Substitutions in a minibinder against a Tetrahymena protein

The target is a carboxymuconolactone decarboxylase family protein from Tetrahymena thermophila.

Target sequence: MTEQKQKQVFEKIEKHFGFLPNLFKNFDGFPVGAEAFATFASLIIEHTPENKLPLLQPEIEYLGVKTSEENQCKYCQTHHQTALQQLLKDASNTIPENKRAALDNLAHIIAKEPHKAGNDVLKNKFKEAGYTDAQFKHAVMVVNVFCVSNRWNLANSTGIEENFNLIYKLG

Starting binder sequence: MSIKELKKEIKKIVKKSGAQGAYVLNVFVDKIKNEEFLRKFLKQMERAEKEGNFSAKFSKFLDEAAKAVQQ

Co-folded model of the target and the binder:
């Protein structure tokens, strides 16, 4: 039944994160949606020992921040900014300025003006920063994942969890 | 054990848990200044790890760390 399916799906997500994000609580009554999005997102944005992704984790979180800024999703921006700041405590995770500029442009185009990406215009500009074809394809998919979460959270007015509000207040 | 060493040991246990939300707990741990709290917190986490129930207690540890930062 839907209630038994929802319990199983939400328990898996909660175990994966350590808590159940409000993003996923908003799937109450629609557990197949939570399962579909959690699966899609984890495959695209999370490195595993079995499947190393073309972009580095700081680049993925950076795209999360920039995409969420473009779509004006405060919930998503708060989460990605917190994750990025933790990664950047390790100086080896610093993203060079030219690569940040390429990530900024890609996030803007894919989130707001995807019709301008065609005929290799976006791809060639992105690769000028030293990225490969695989990294371009991954970056596009990362922005798409975050656009989905941005739109979901805006449509549901997802509230920021108390712990993230506290992190913001603590500076 | 110094505060810096206590935080390092706490973060080791948190990292071994594999939770993708571990970074949230680490933010709070970094901001805790109370050494006695950190000593007791580490012992609680070590016990939970030994008993195999750390994942079940993760949300509780997160709440406790959040409260400790506010004190």
């Amino acid at each position: 039944m839907t209630e038994q399916k929802q319990k199983q799906v939400f328990e898996k997500i909660e175990k994966h994160f350590g808590f159940l994000p409000n993003l996923f609580k908003n799937f109450d009554g629609f557990p197949v949606g939570a399962e579909a999005f959690a699966t899609f997102a984890s495959l695209i944005i999370e490195h595993t020992p079995e499947n190393k992704l073309p972009l580095l984790q700081p680049e993925i979180e950076y795209l999360g921040v920039k995409t969420s800024e473009e779509n004006q999703c405060k919930y998503c921006q708060t989460h990605h900014q917190t994750a990025l700041q933790q990664l950047l405590k390790d100086a080896s995770n610093t993203i060079p300025e030219n690569k940040r500029a390429a990530l900024d442009n890609l996030a803007h185009i894919i989130a707001k003006e995807p019709h301008k990406a065609g005929n290799d215009v976006l791809k060639n500009k992105f690769k000028e920063a030293g990225y490969t074809d695989a990294q371009f394809k991954h970056a596009v998919m990362v922005v798409n994942v975050f656009c989905v979460s941005n739109r979901w959270n805006l449509a549901n007015s997802t509230g920021i969890e108390e712990n993230f509000n506290l992190i913001y207040k603590l500076g | 054990m110094s505060i810096k060493e206590l935080k390092k040991e706490i973060k080791k246990i948190v990292k071994k848990s594999g939770a993708q939300g571990a970074y949230v707990l680490n933010v709070f741990v970094d901001k805790i200044k109370n050494e006695e709290f950190l000593r007791k917190f580490l012992k609680q986490m070590e016990r939970a790890e030994k008993e195999g129930n750390f994942s079940a207690k993760f949300s509780k540890f997160l709440d406790e760390a959040a409260k400790a930062v506010q004190q």

All structures and binding outcomes here are computed predictions, and none comes from an experiment.

Problem. How does the starting binder fare with glutamine in place of Tyr23 in helix 2 and tyrosine in place of Leu62 in helix 4?

Solution. It is a far poorer predicted binder. Tyr23 originally rests against the target's Thr82, Ala83, Gln86 and Phe164, and Leu62 against its Asn163. The variant cannot be placed reliably, so its contacts are unknown. Losing an aromatic surface or adding bulk could each be responsible. The starting design remains the current lead.

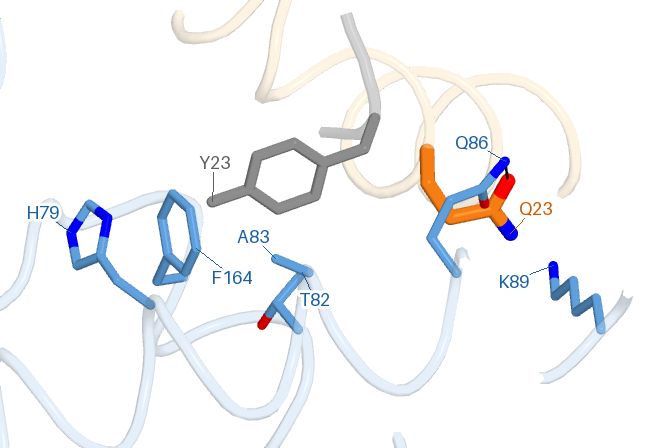
Glutamine in place of binder Tyr23, with the old side chain gray, the new one orange, and target residues including Thr82, Ala83, Gln86 and Phe164 blue. In every panel, a dashed line is a polar contact in that particular model; the text goes by what most predictions agree on, which may be fewer bonds.

Problem. What follows from phenylalanine in place of Ala19, in a binder loop?

Solution. Predicted affinity decreases. Alanine only grazes the target's His16, Phe17 and Gly18, whereas phenylalanine lies against its Lys15, Phe17 and Gly18. The added contact does not explain the loss, though a rigid ring may suit this loop poorly. Ala19 stays.

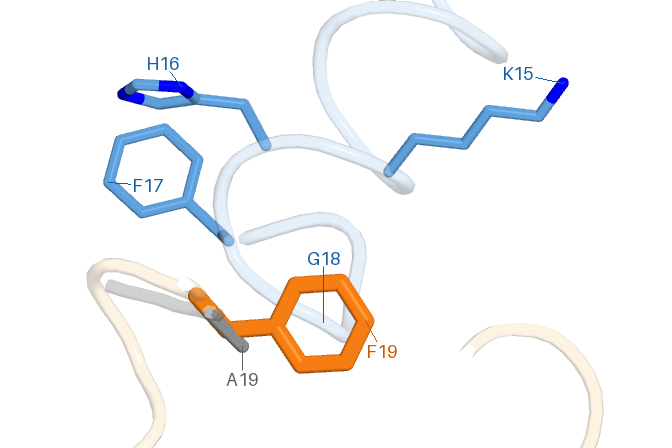
Phenylalanine in place of binder Ala19, with target Lys15, His16, Phe17 and Gly18.

Problem. How does tyrosine in place of Phe28, in the binder's helix 2, compare?

Solution. It scores below the current lead. Phenylalanine covers the target's Asn163, Leu166, Ile167 and Leu170. Tyrosine keeps Leu166 and Ile167 and hydrogen bonds to the Asn163 backbone, but loses Leu170. Binder Tyr23 also gains contact and a hydrogen bond with target His79. The new bonds apparently do not repay the disturbance of a largely nonpolar patch, and Phe28 is retained.

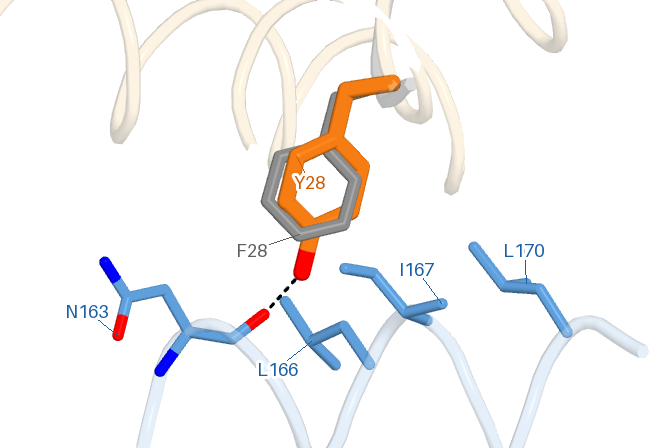
Tyrosine in place of binder Phe28, with target Asn163, Leu166, Ile167 and Leu170.

Problem. This step puts tryptophan in place of Phe58 and isoleucine in place of Leu62, both in the binder's helix 4. What happens?

Solution. The pair is strongly disfavored by the calculation and is dropped. In the current lead, Phe58 meets target Gly18 and Leu62 meets target Asn163, but the variant yields no trustworthy bound arrangement. The larger ring might crowd its surroundings, or isoleucine's branching might strain the helix; the effects cannot be separated.

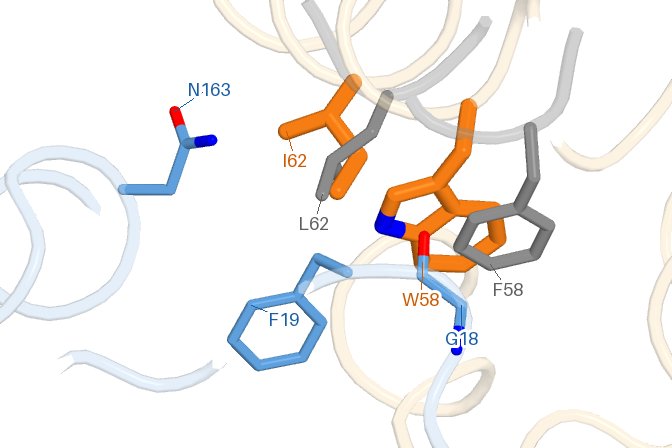
Tryptophan in place of binder Phe58 and isoleucine in place of Leu62, with target Gly18, Phe19 and Asn163.

Problem. What is the effect of alanine in place of Val69, near the binder's C terminus?

Solution. The substitution is predicted to be neutral. Valine touches target Leu170, which the shorter alanine hardly reaches. Binder Gln70 picks up contact with that leucine, perhaps compensating. The current lead is unchanged.

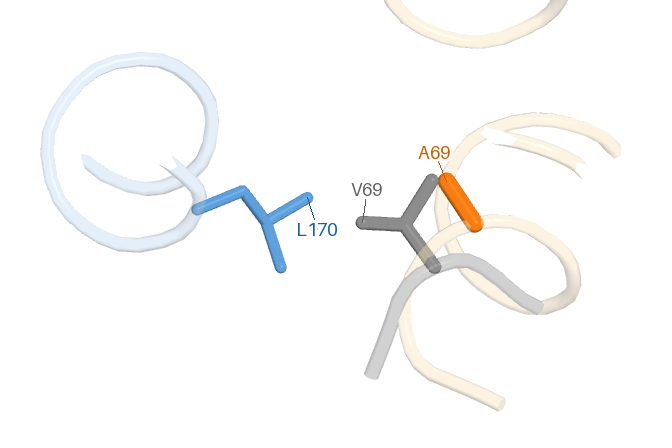
Alanine in place of binder Val69, with target Leu170.

Problem. How does the binder respond to glutamate in place of Asn26, in helix 2?

Solution. Predicted affinity increases, and this design becomes the current lead. Both side chains merely brush target Gln86, so the contacts do not account for the gain. Glutamate generally suits a helix better than asparagine, and its negative charge might complement the target's Lys89, but both ideas are inferences.

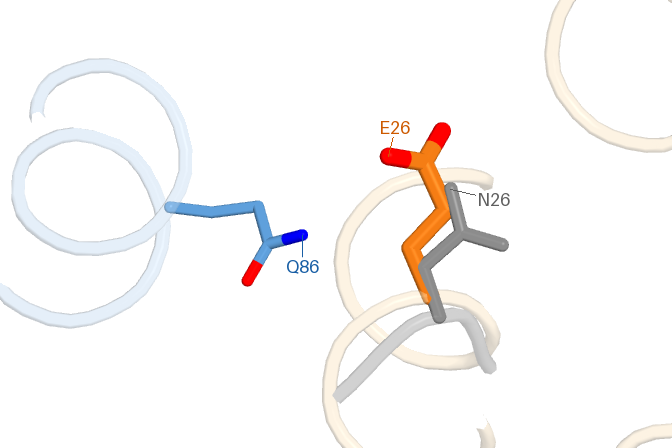
Glutamate in place of binder Asn26, with target Gln86.

Problem. With Glu26 carried forward, what comes of leucine in place of Lys31, in the binder's helix 2?

Solution. The change is predicted to be highly deleterious. Lysine lies against target Leu170, while leucine makes only glancing contact, and binder Tyr23 loses touch with target Gln86. Lysine's long, flexible chain may reach a surface that a shorter, branched one cannot, and its charge may also matter. Lys31 stays.

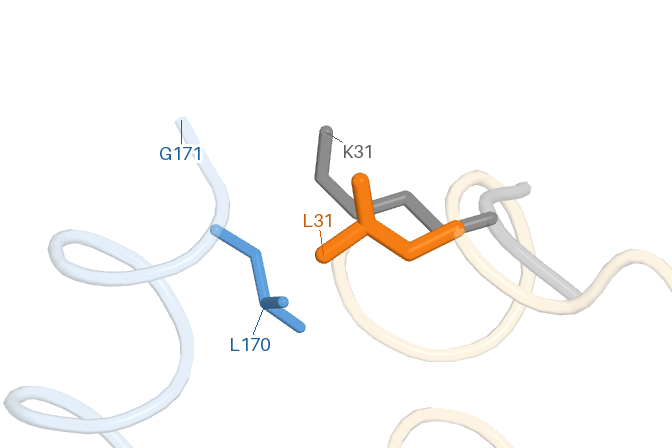
Leucine in place of binder Lys31, with target Leu170 and Gly171.

Problem. What results from tyrosine in place of Val24 in the binder's helix 2, together with leucine in place of Ala66 in helix 4?

Solution. This design scores far below the current lead and is set aside. Val24 normally nestles against the target's Phe19 and Phe164, while Ala66 skims its Asn163 and Leu166. No dependable complex emerges for the variant. Both substitutions add bulk, so crowding is plausible, though it cannot be assigned to either.

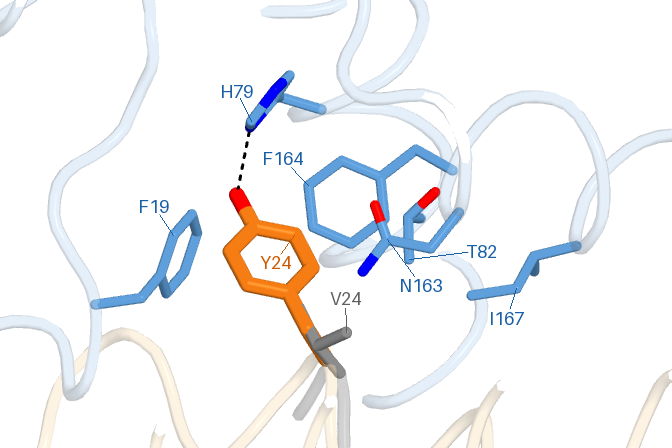
Tyrosine in place of binder Val24, with target residues including Phe19, Asn163, Phe164 and Ile167.

Problem. Where does histidine in place of Val27, in the binder's helix 2, leave the design?

Solution. Predicted affinity is essentially unchanged. Valine contacts the target's Gln86 and Ile167. Histidine keeps these, reaches Thr82, and hydrogen bonds to Gln86 and the Thr82 backbone. Meanwhile, binder Lys31 loses target Leu170, so gains and losses may cancel. Val27 is kept.

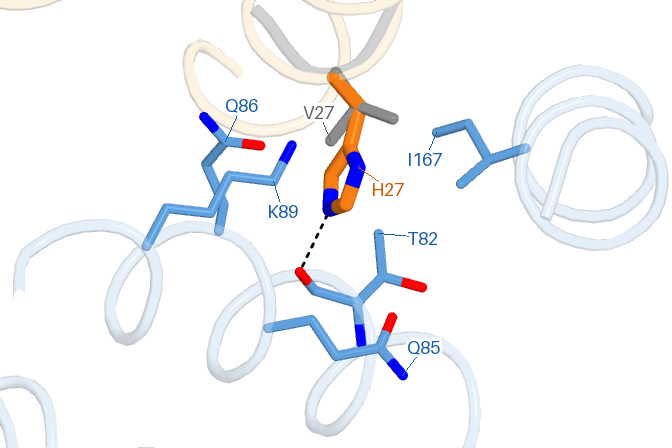
Histidine in place of binder Val27, with target residues including Thr82, Gln86 and Ile167.

Problem. What happens with phenylalanine in place of the binder's Tyr23 and methionine in place of its Gln70?

Solution. The result is a poorer predicted binder, and neither substitution is kept. Phenylalanine touches the target's Thr82, Ala83, Gln86 and Phe164 just as tyrosine does, and methionine meets target Leu166 just as glutamine does. Both remove polar groups, but the unchanged contacts leave the decline unexplained.

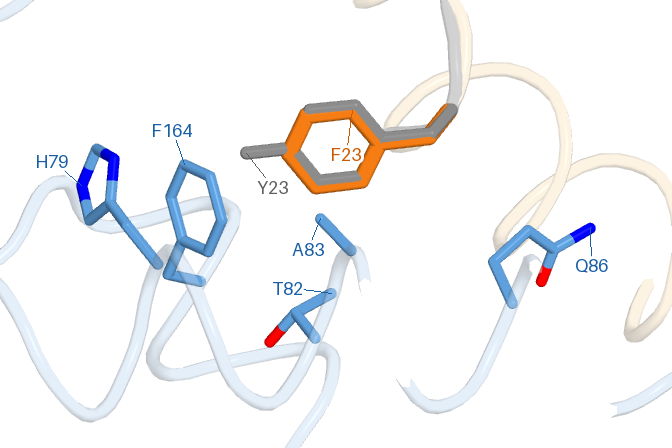
Phenylalanine in place of binder Tyr23, with target His79, Thr82, Ala83, Gln86 and Phe164.

Problem. How does leucine in place of the binder's Val24 fare?

Solution. The calculation disfavors it. Leucine retains valine's contacts with the target's Phe19 and Phe164 and adds Ile167, but binder Tyr23 loses target Gln86. This hydrophobic site may already be well filled by valine, which remains.

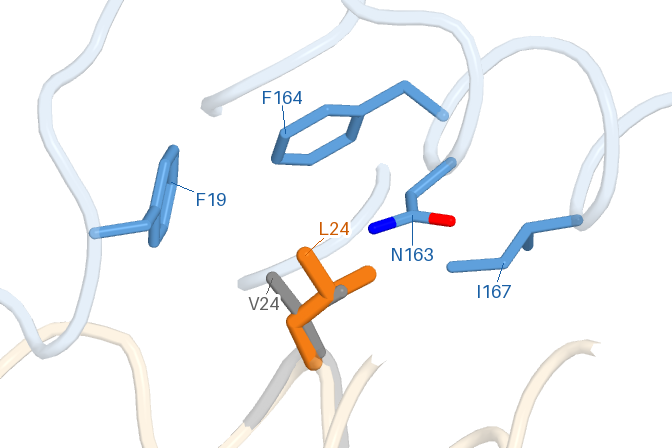
Leucine in place of binder Val24, with target Phe19, Asn163, Phe164 and Ile167.

Problem. This step combines lysine in place of the binder's Ala19 with histidine in place of its Tyr23. What is the outcome?

Solution. The pair scores about level with the current lead and is not adopted. Lysine goes beyond alanine's faint contacts, lying along the target's Phe17 and Gly18 and hydrogen bonding to its Lys15 backbone. Histidine preserves tyrosine's contacts with the target's Thr82, Ala83 and Gln86 but misses Phe164. The effects may offset each other, or both may be small.

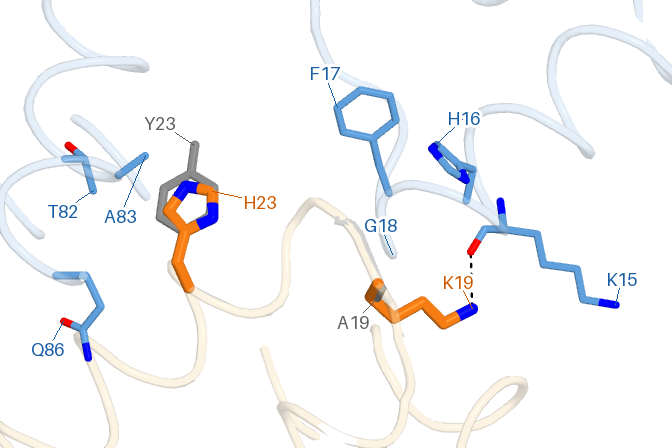
Lysine in place of binder Ala19 and histidine in place of Tyr23, with target residues including Lys15, Phe17, Gly18, Thr82, Ala83 and Gln86.

Problem. What follows from leucine in place of Ala19 and alanine in place of Gln20, neighbors in the binder loop?

Solution. The combination is predicted to be beneficial and becomes the current lead. Leucine settles against the target's Phe17 and Gly18, which alanine scarcely reaches. At position 20, alanine gives up glutamine's contact with target Glu46 but still touches His16 and Phe17 and keeps the backbone hydrogen bond to His16. Binder Tyr23 loses target Gln86, so that contact appears dispensable. Nonpolar side chains of modest size may suit the surface around target Phe17, although neither substitution can take sole credit.

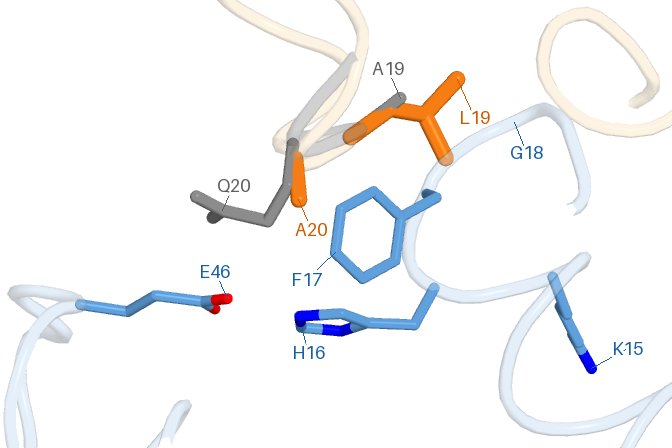
Leucine in place of binder Ala19 and alanine in place of Gln20, with target Lys15, His16, Phe17, Gly18 and Glu46.

Problem. With Leu19, Ala20 and Glu26 present, what does isoleucine in place of the binder's Phe28 do?

Solution. Predicted affinity decreases sharply. Phenylalanine here spans the target's Asn163, Leu166 and Ile167, and isoleucine fails to reach Leu166. At target Gln86, binder Glu26 trades close contact for a hydrogen bond, while binder Asp30 loses its hydrogen bond. Binder Lys31 and Leu62 gain contacts with target Ile167 and Phe19, respectively. The patch seems to need the broad ring as well as hydrophobicity, and Phe28 stays.

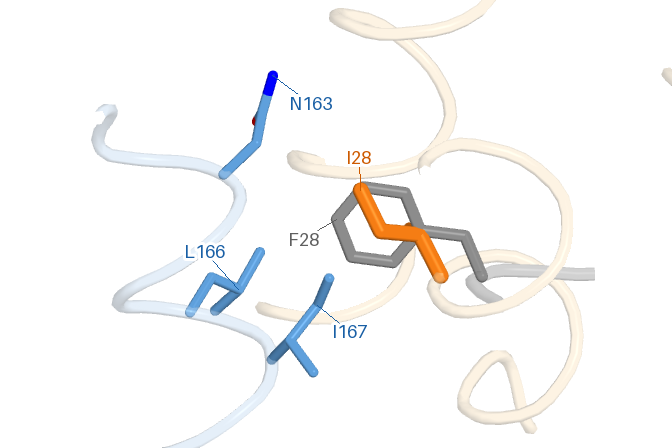
Isoleucine in place of binder Phe28, with target Asn163, Leu166 and Ile167.

Problem. What if serine in place of the binder's Ala20 accompanies isoleucine in place of its Phe28?

Solution. The design scores below the current lead and is discarded. Serine keeps the backbone bond to target His16 and the contact with Phe17, and adds hydrogen bonds to His16 and Glu46. Isoleucine again misses target Leu166, with the same changes around Gln86, while binder Leu62 gains target Asn163. The decline is milder than with isoleucine alone, suggesting that serine partly compensates.

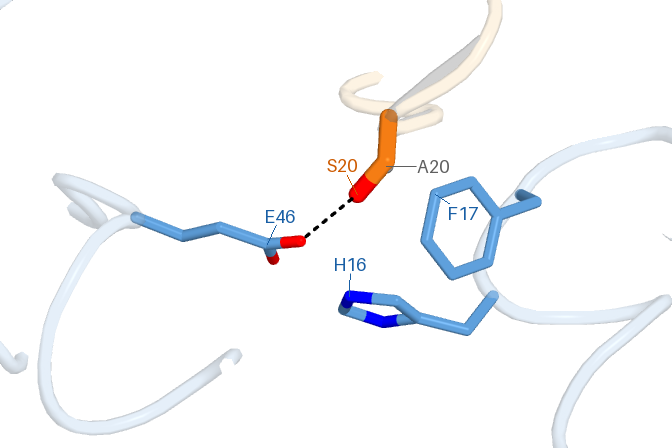
Serine in place of binder Ala20, with target His16, Phe17 and Glu46.

Problem. How does the binder fare with glycine in place of Ala20 and lysine in place of Gln70?

Solution. These substitutions are predicted to be deleterious together, and neither is kept. Glycine preserves the backbone bond to target His16 but loses alanine's snug contact with His16 and Phe17, and binder Val24 loses target Phe19. Lysine touches target Leu166 as glutamine does. A looser loop could be the cause, but lysine's share is unknown.

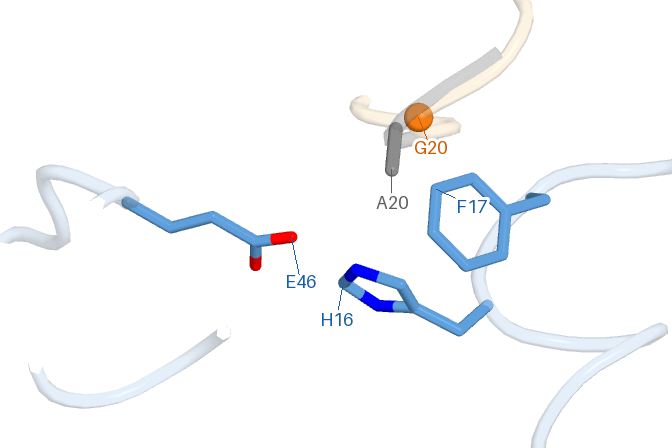
Glycine in place of binder Ala20, with target His16, Phe17 and Glu46.

Problem. What is the effect of tyrosine in place of Phe58, in the binder's helix 4?

Solution. The calculation shows no clear preference. Either ring rests against target Gly18, and the hydroxyl seems to be accommodated without adding an interaction. The current lead keeps Phe58.

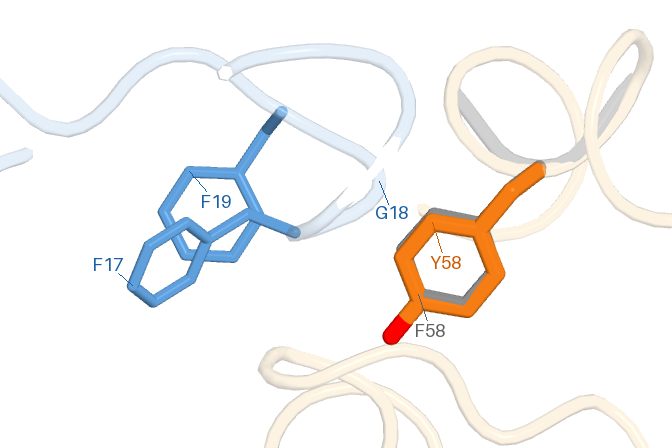
Tyrosine in place of binder Phe58, with target Phe17, Gly18 and Phe19.

Problem. How does leucine in place of the binder's Val24 compare now that Leu19 and Ala20 are present?

Solution. It again makes a poorer predicted binder. Leucine adds target Ile167 to valine's contacts with Phe19 and Phe164, this time with no contact lost elsewhere. Shape or crowding is therefore a likelier cause than any missing contact, and Val24 stays.

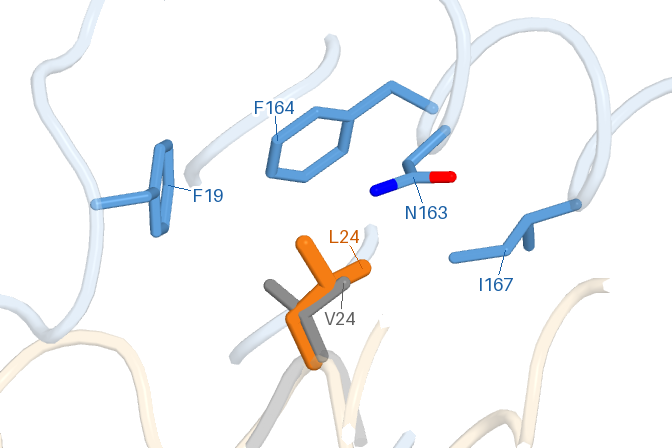
Leucine in place of binder Val24, with target Phe19, Asn163, Phe164 and Ile167.

The best design overall has leucine in place of Ala19, alanine in place of Gln20 and glutamate in place of Asn26. It is a far better predicted binder than the starting design, and its interface is modelled with confidence.

Final binder sequence: MSIKELKKEIKKIVKKSGLAGAYVLEVFVDKIKNEEFLRKFLKQMERAEKEGNFSAKFSKFLDEAAKAVQQ

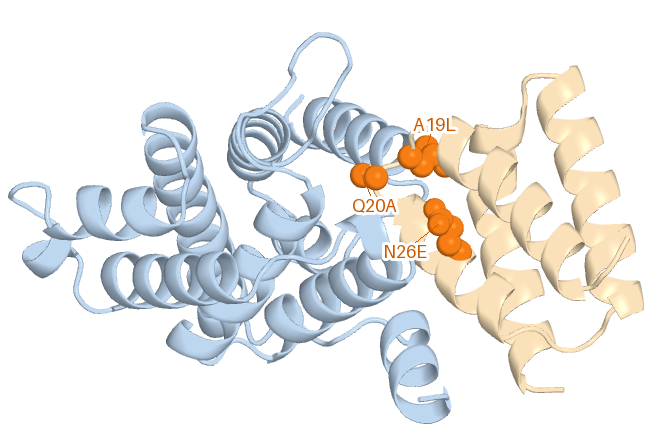
The whole final complex, with the target pale blue, the binder pale orange, and the side chains that differ from the start as orange spheres.

Against this target, the predictions favor an interface carried by the binder's helix 2 and the loop before it. Leu19 and Ala20, favored as a pair, cover the target's His16 to Gly18, with backbone hydrogen bonds from binder Ala20 to target His16 and from binder Gly21 to target Phe17. The target's Phe19 and Phe164 suit a compact valine at binder position 24, and its Asn163, Leu166 and Ile167 suit phenylalanine at 28. Binder Tyr23 covers target Thr82, Ala83 and Phe164, and the long chain of binder Lys31 reaches target Leu170. Glutamate is favored at binder position 26, beside target Gln86, while binder Asp30 hydrogen bonds to that glutamine and forms a salt bridge with target Lys89.

The calculations tolerate histidine at binder position 27, tyrosine at 58 and alanine at 69. They argue against phenylalanine at 19, enlarging Val24, tyrosine or isoleucine at 28, and leucine at 31, and they give reason for caution with both paired substitutions involving Leu62. Extra contacts or hydrogen bonds alone do not reliably raise predicted affinity.